The surface this binder covers is formed mostly by helices, where positively charged side chains sit among nonpolar and polar ones. It belongs to a putative TetR family transcriptional regulator from Gordonia hirsuta, and the sequence shown may be just one domain of that protein.

Target sequence: MLDAAAQVLVEEGYANFTVNAVTRRAGASKSTVYSWFGNREGLLQAVVNTHYDRSSEWLRPHPDGPRKALLRFAAALIQSLQDDLAVAITRAAMSAPELRKIQLAGGYGRVQPLTAEFLRQAARAGDLRIDDPDAAAKAFFGLVVQDDQVLRLLGEARLTPQEVRVRAEFAVGAFFRVYAP

Starting design, a 69-residue minibinder: SDEDEIVAAFERFAEEHKPDPRNLGVYGVDLFDDVEDYMRDGLSLADAIERALRRLARAVEADERRAAQ

Structure prediction before any mutation:
């Protein structure tokens, strides 16, 4: 069900995202959708929540230290935002106020505080020098994300895995130069 | 170049193993770090790539087992 819903959103857009289109794709009944998801908006919320479900796990301590942890996190973040579903959700949220709230809560609102807490702990350990962990987390996202979402919305292709790696290395390198202990 | 050879090896690995595309960025980072570490330890580029890809294959299998739960 949710895989079919995601495909409809990506391939046909938000305007064509209907219970009919999803149930045709999934080979399922409309009553199943209404029973499990309530309505069109509930189905769409489930798609968005499933896409960001694992985002809190992207930033974990690493035996090789906070630089490696942040490098892996940057690569995961860039790759996630390049995903066709992430682009489709963002495009839909530009027109749908209910999606804006879901997108902010599920993506930014979940990941930003975890990043700030990770950076706070790294600063306490002496690995970084940070006066304002919330500001540092925003700076980290800025270095990592750059204009990727805008360019994807304008139709540019995904970054290759090589380009993701090079971007992540640049972002983390620049971040550590700014916040060097 | 060493980078071109590592990229080519990663691309062949991805075609053969077909890992989750959402993880390719992280896998690429891990592979490059491992190759650099192995070469710093004295391995040739070819041997470093071979060892790093074996480690990557195990990490991919572990990730896929967790996802299948």
């Amino acid at each position: 069900m949710l895989d079919a819903a995601a495909q409809v959103l990506v391939e046909e857009g938000y305007a064509n995202f209907t219970v009919n289109a999803v149930t045709r794709r999934a080979g399922a009944s409309k009553s199943t959708v209404y029973s499990w998801f309530g309505n069109r908006e509930g189905l769409l919320q489930a798609v968005v929540n499933t896409h960001y479900d694992r985002s809190s796990e992207w930033l974990r301590p690493h035996p090789d230290g906070p630089r490696k942890a942040l490098l892996r996190f940057a690569a995961a973040l860039i790759q996630s935002l390049q995903d066709d579903l992430a682009v489709a959700i963002t495009r839909a949220a530009m027109s749908a106020p209910e999606l804006r709230k879901i997108q902010l809560a599920g993506g930014y609102g979940r990941v930003q505080p975890l990043t700030a807490e990770f950076l706070r702990q790294a600063a306490r350990a002496g690995d970084l020098r940070i006066d304002d962990p919330d500001a540092a987390a925003k700076a980290f996202f800025g270095l990592v994300v750059q204009d990727d979402q805008v360019l994807r919305l304008l139709g540019e292709a995904r970054l290759t895995p090589q380009e993701v790696r090079v971007r992540a290395e640049f972002a983390v390198g620049a971040f550590f130069r700014v916040y060097a202990p | 170049s060493d980078e071109d050879e590592i990229v080519a090896a990663f691309e062949r690995f991805a075609e053969e193993h077909k890992p989750d595309p959402r993880n390719l960025g992280v896998y690429g980072v891990d592979l490059f770090d491992d190759v650099e570490d192995y070469m710093r330890d004295g391995l040739s580029l070819a041997d470093a790539i071979e060892r790093a890809l074996r480690r990557l294959a195990r990490a991919v299998e572990a990730d896929e087992r967790r996802a299948a739960q």

All structures here are computed, and every statement about binding is a prediction drawn from a modelled interface, not a measurement. Each candidate is built from, and compared with, the best design so far, called the reference. Edits are always to the binder.

Q: What does V26D, in the binder's second helix, do to the starting design?

A: It is expected to reduce affinity greatly. V26 rests against the target's R72, A75 and A76, and with aspartate the model finds no reliable placement for the binder. Although an arginine is nearby, a charge probably sits badly against the alanines, which cannot replace the water it gives up.

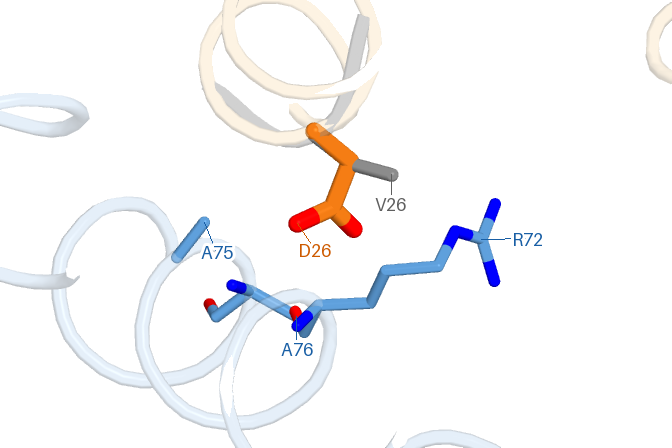
V26D, overlaid on the earlier pose beside R72, A75 and A76, with the old side chain gray, the new one orange and target residues blue. Each close-up shows one of several predicted models, with close polar atoms joined by dashes; the text goes by what most predictions agree on, which may be fewer bonds.

Q: How do V7A and P21L fare together?

A: By the model, this candidate is far less likely to bind. V7, in the first helix, lies against the target's Q162, while P21, in the second, only grazes Q79. The edited complex is too uncertain to interpret. Alanine may give up useful packing, or losing proline may loosen the backbone.

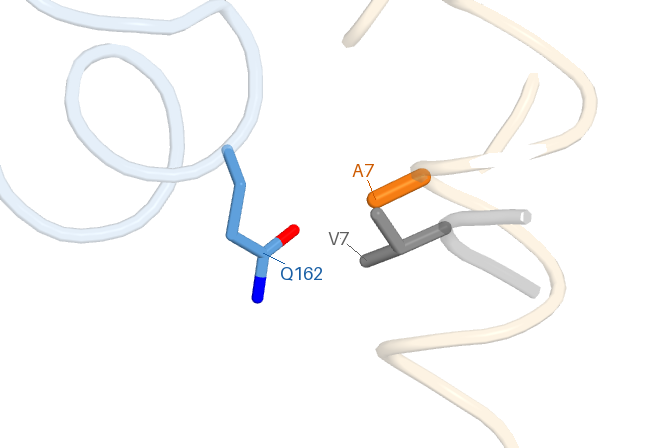
V7A beside the target's Q162.

Q: What comes of V29I, in the second helix?

A: This edit is expected to enhance affinity, and the candidate becomes the reference. Like valine, isoleucine touches the target's L71 and R165. It keeps the branched shape and adds one carbon, which plausibly fills the space between the leucine and the arginine's nonpolar stem more snugly.

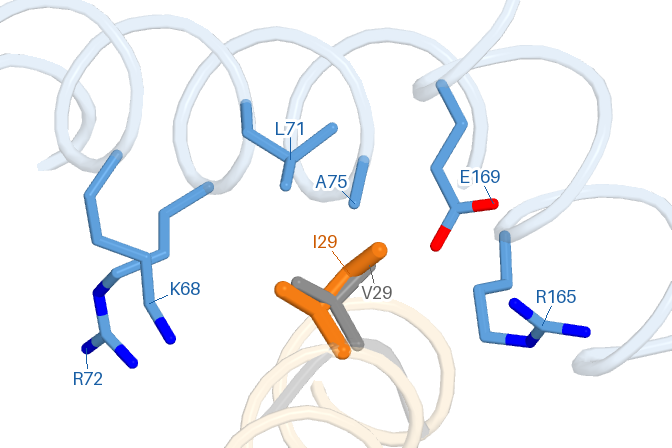
V29I among the target's K68, L71, R72 and R165.

Q: What happens with the neighboring edits P21E and R22L?

A: The model makes binding much less likely. In the reference, P21 brushes the target's Q79, and R22 brushes Q79 and D83. No dependable arrangement emerges after the edits, and such light contacts do not explain so large a loss.

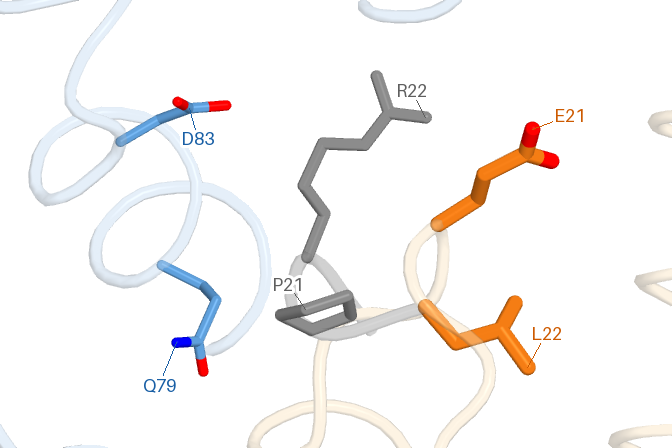
P21E and R22L, overlaid on the earlier pose near the target's Q79 and D83.

Q: Where do F10W and F32V lead?

A: They are expected to reduce affinity sharply. F10, in the first helix, meets the target's P161, and F32, in the second, lies against R165. With one ring enlarged and the other removed, the model cannot settle on a complex. Either change could upset the fit.

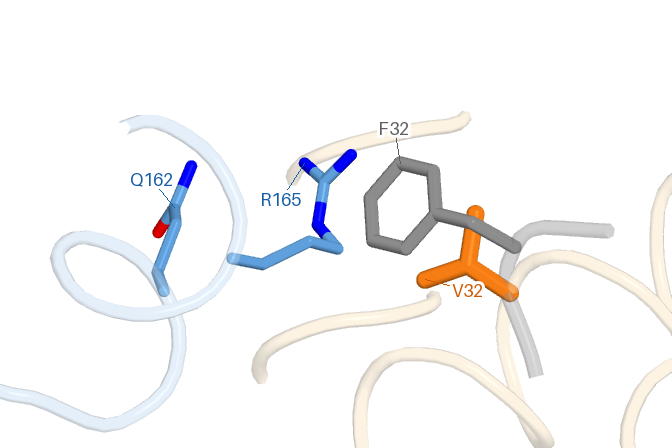
F32V near the target's Q162 and R165.

Q: What is the effect of F10G, P21Q and I29R?

A: This candidate is far less likely to bind, by the model, and its position on the target is unresolved. Glycine removes the ring that touches the target's P161, glutamine replaces a proline at the fringe by Q79, and arginine puts a positive charge where I29 meets L71 and R165. Repulsion is plausible, but no edit can be blamed individually.

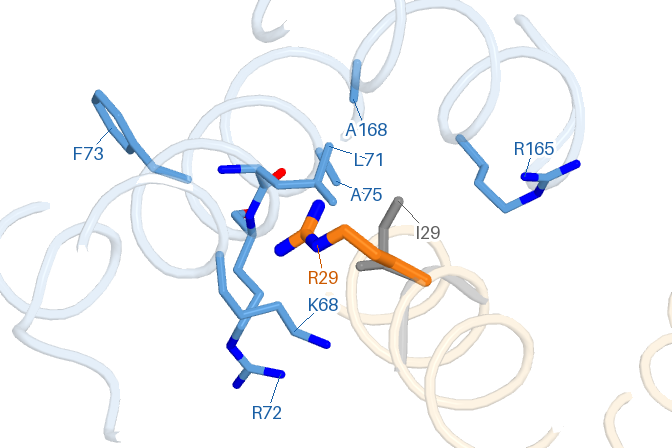
I29R, overlaid on the earlier pose among the target's K68, L71, R72 and R165.

Q: How does the binder respond to F10A with I29M?

A: A large drop in affinity is expected. Alanine lacks the reach of F10 toward the target's P161, and methionine trades the compact shape of I29, against L71 and R165, for a flexible chain. The model offers no trustworthy structure, so keeping both sites nonpolar appears insufficient.

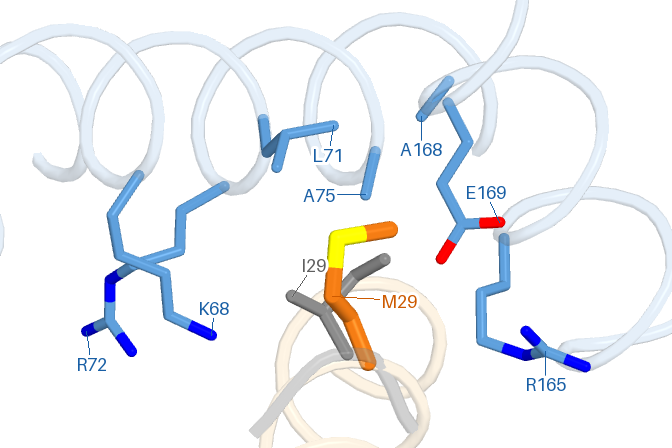
I29M with the target's L71, R72 and R165.

Q: What follows from A14V, V26L and G28L?

A: Expected affinity is about unchanged, so the reference stays. Position 14, in the first helix, has no lasting target contact either way. L26 keeps the target's R72 but loses A76. Whereas G28 only skims R165, L28 reaches P161 and Q162, and the backbone of the binder's L24 gains a hydrogen bond to Q79. Gains and losses may cancel.

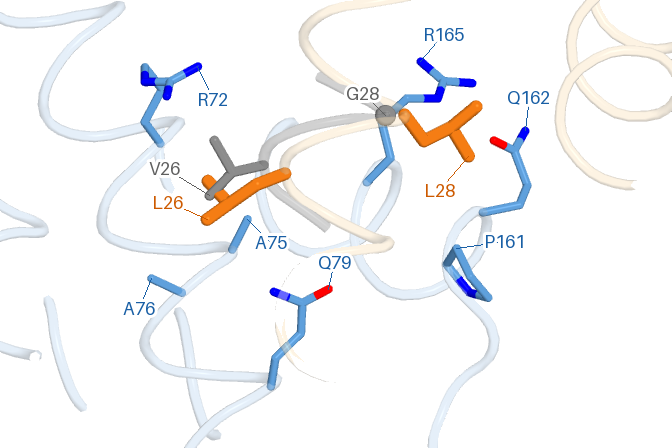
V26L and G28L with the target's R72, A76, P161 and Q162.

Q: What does an aromatic ring do, in I29F?

A: It is expected to reduce affinity. F29 keeps the target's L71, adds K68 and R72, and lets go of R165. The binder's D20 gains a salt bridge to the target's R54, and its R22 reaches T50. However, the binder loses the E3 salt bridge to R165, L24's packing on P161 and G25's backbone hydrogen bond to Q79. The ring seems to push the binder into a poorer seat.

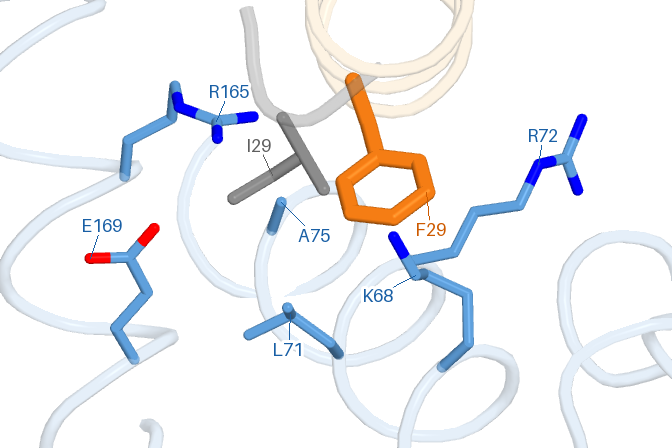
I29F among the target's K68, L71, R72 and R165.

Q: How do R22I, L24I and A67M work out?

A: The model rates this candidate less likely to bind. Where R22 only skirts the target's Q79 and D83, I22 nestles against R54, W58 and S80, and the binder's D20 gains a salt bridge to R54. I24 still meets P161, and position 67, in the third helix, remains marginal to R54. These contacts leave the decline unexplained.

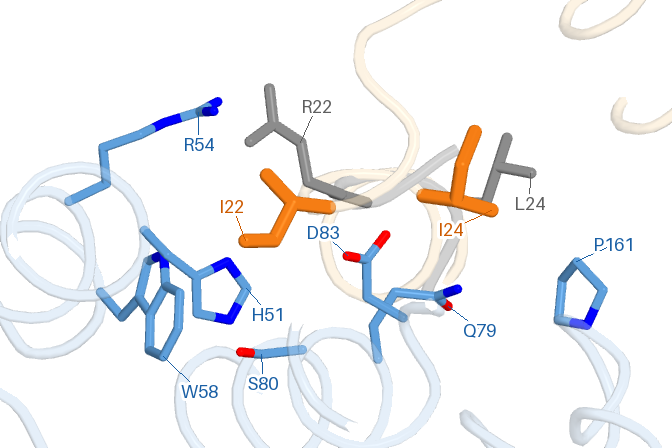
R22I and L24I with the target's R54, W58, S80 and P161.

Q: What results from E3Q, G25S and D33K?

A: Together they are expected to reduce affinity severely, and no credible complex is predicted. In the reference, E3 hydrogen-bonds to the target's Q162 and forms a salt bridge with R165, while D33 pairs with K68. Glutamine removes one negative charge and lysine reverses the other. Serine may also crowd the spot where G25's backbone bonds to Q79. Any of these could contribute.

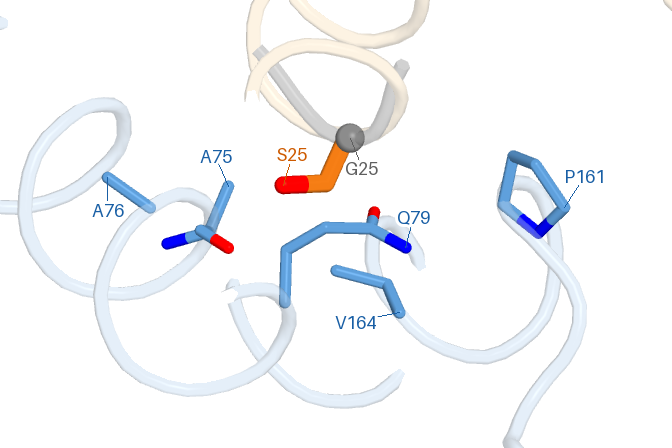
G25S, overlaid on the earlier pose near the target's A75, A76 and Q79.

Q: What about R22D combined with G28L?

A: This pair is expected to enhance affinity greatly, and both edits enter the reference. In place of arginine's glancing contacts, D22 forms a salt bridge with the target's R54, despite lying near the like-charged D83. L28 covers P161, Q162 and R165, filling space that glycine leaves open. The binder's P21 also gains a backbone hydrogen bond to Q79, and its N23 both bonds to and leans on W58. G28L appeared earlier in a neutral combination, so the credit cannot be divided.

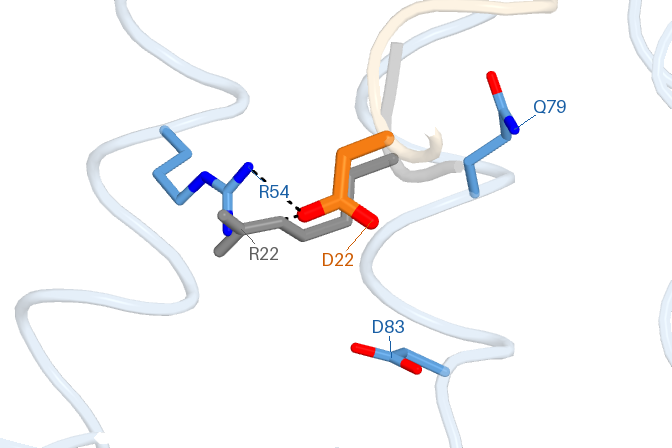
R22D beside the target's R54, Q79 and D83.

Q: What is the outcome of Q69R, at the binder's C-terminus?

A: The candidate is about as likely to bind as the reference, by the model, and is not kept. Neither side chain holds a contact with the target, so the added charge presumably has little to act on.

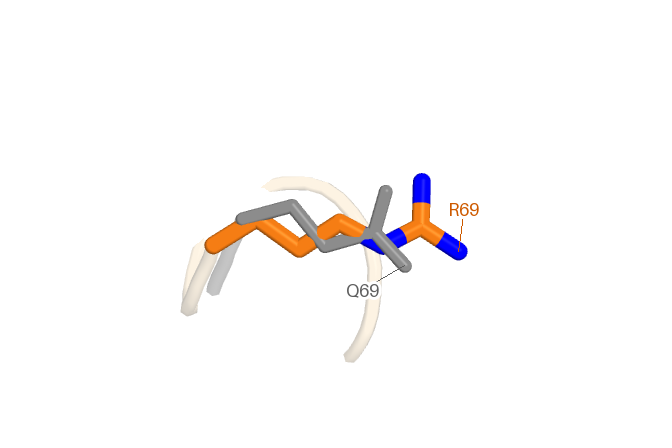
Q69R, with no target residue close enough to draw.

Q: How does I29Y turn out?

A: Expected affinity falls steeply. I29 sits against the target's R165 in this reference, and with tyrosine the model cannot place the binder with any certainty. Together with the phenylalanine result, this suggests a site too tight for a ring, and the hydroxyl may be an added burden.

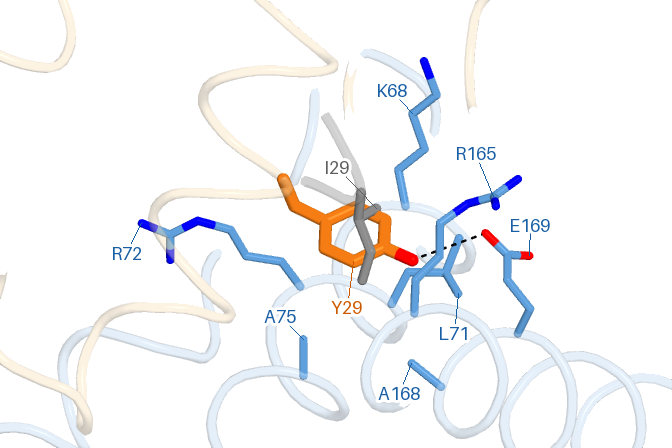
I29Y surrounded by the target's K68, L71, R72 and R165.

Q: What do P21E, D22L and R40D produce?

A: The candidate is more likely to bind, by the model, and all three edits carry forward. E21 keeps proline's backbone hydrogen bond to the target's Q79. L22 gives up the salt bridge to R54 but lies against R54, Q79 and D83, removing the like-charge pairing with D83. The binder's L24 gains a backbone hydrogen bond to Q79, while position 40 stays clear of the target.

E21 and L22 fared badly together earlier. The binder now also has L28 and D40, so their value seems to depend on context.

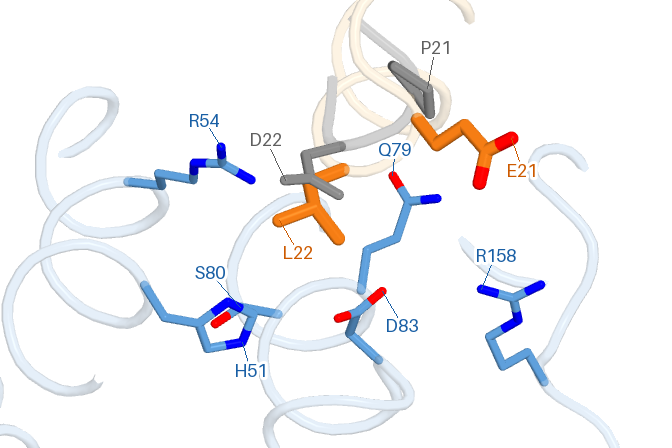
P21E and D22L with the target's R54, Q79, D83 and R158.

Q: What happens under E21I, V26A and Y27R?

A: Binding becomes far less likely in the model, which leaves the complex undetermined. In the reference, E21's backbone bonds to the target's Q79, V26 touches W58, R72 and A76, and Y27 rests on W58. Shrinking the valine and swapping the ring for a charge may uncover W58, though the edit at 21 could also matter.

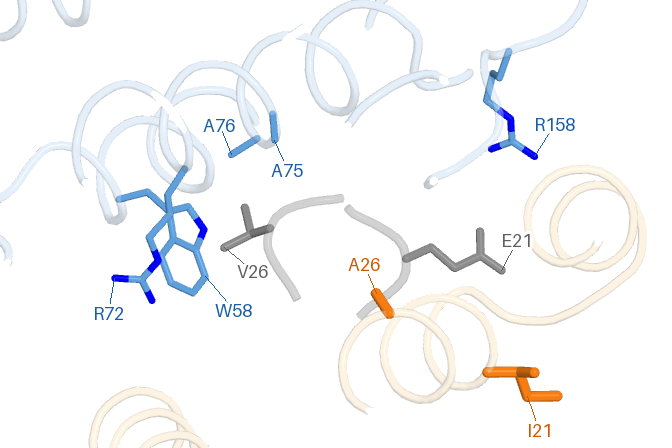
V26A and E21I, overlaid on the earlier pose with the target's W58, R72, A76 and R158.

Q: What does V26I do by itself?

A: It is expected to reduce affinity by a wide margin. I26 retains the target's R72 and A76 but loses W58, and the binder's N23 loses its hydrogen bond to that tryptophan. New contact between the binder's F10 and the target's P161 does not make up the difference. The extra carbon that helps at 29 apparently disturbs the fit here.

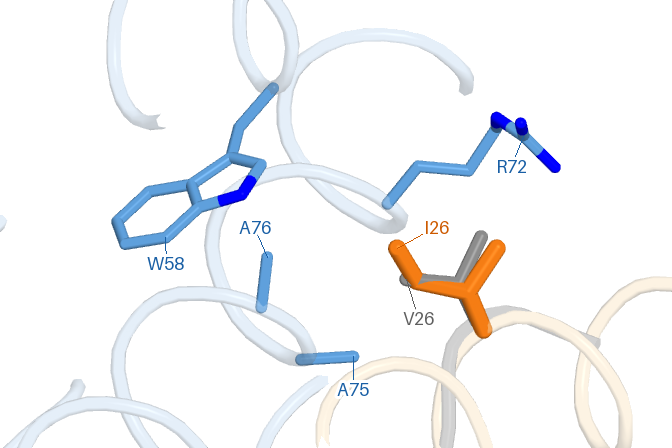
V26I among the target's W58, R72, A75 and A76.

Q: Which design comes out best overall?

A: The one carrying P21E, R22L, G28L, V29I and R40D relative to the start. It is expected to have far higher affinity than the starting design, and its interface is modelled with confidence, although the binder's R66 lies near the like-charged R60 of the target.

Final sequence: SDEDEIVAAFERFAEEHKPDELNLGVYLIDLFDDVEDYMDDGLSLADAIERALRRLARAVEADERRAAQ

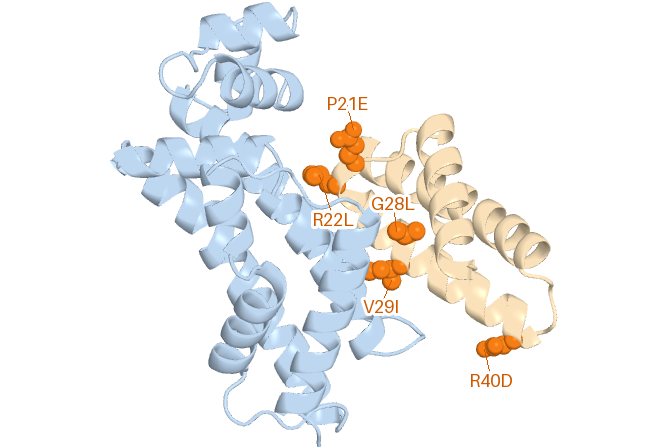
The whole final complex, with the target pale blue, the binder pale orange and side chains that differ from the start as orange spheres.

Q: What does this target want from a binder?

A: The predictions favor a second helix with closely fitted nonpolar side chains: valine at 26 against the target's W58, R72 and A76, and isoleucine at 29 against L71 and R165. Leucines at 22, by the target's R54, and at 28, over P161 and Q162, are favored in combination with other edits.

Around this center, the best model has the binder's N23 and Y27 on W58, its backbone at 21, 24 and 25 bonded to Q79, and its V7, L24 and F32 against Q162, P161 and R165 respectively. Acidic binder residues answer the target's positive charges: E3 pairs with R165, D30 with K68 and R72, and D33 with K68. These supporting roles rest on modelled contacts and are not tested singly.

The predictions argue most clearly against aspartate or isoleucine at 26 and aromatic rings at 29. More tentatively, since the evidence comes from combined edits, they discourage replacing F10, giving G25 a side chain or removing the acidic partners of the target's K68 and R165.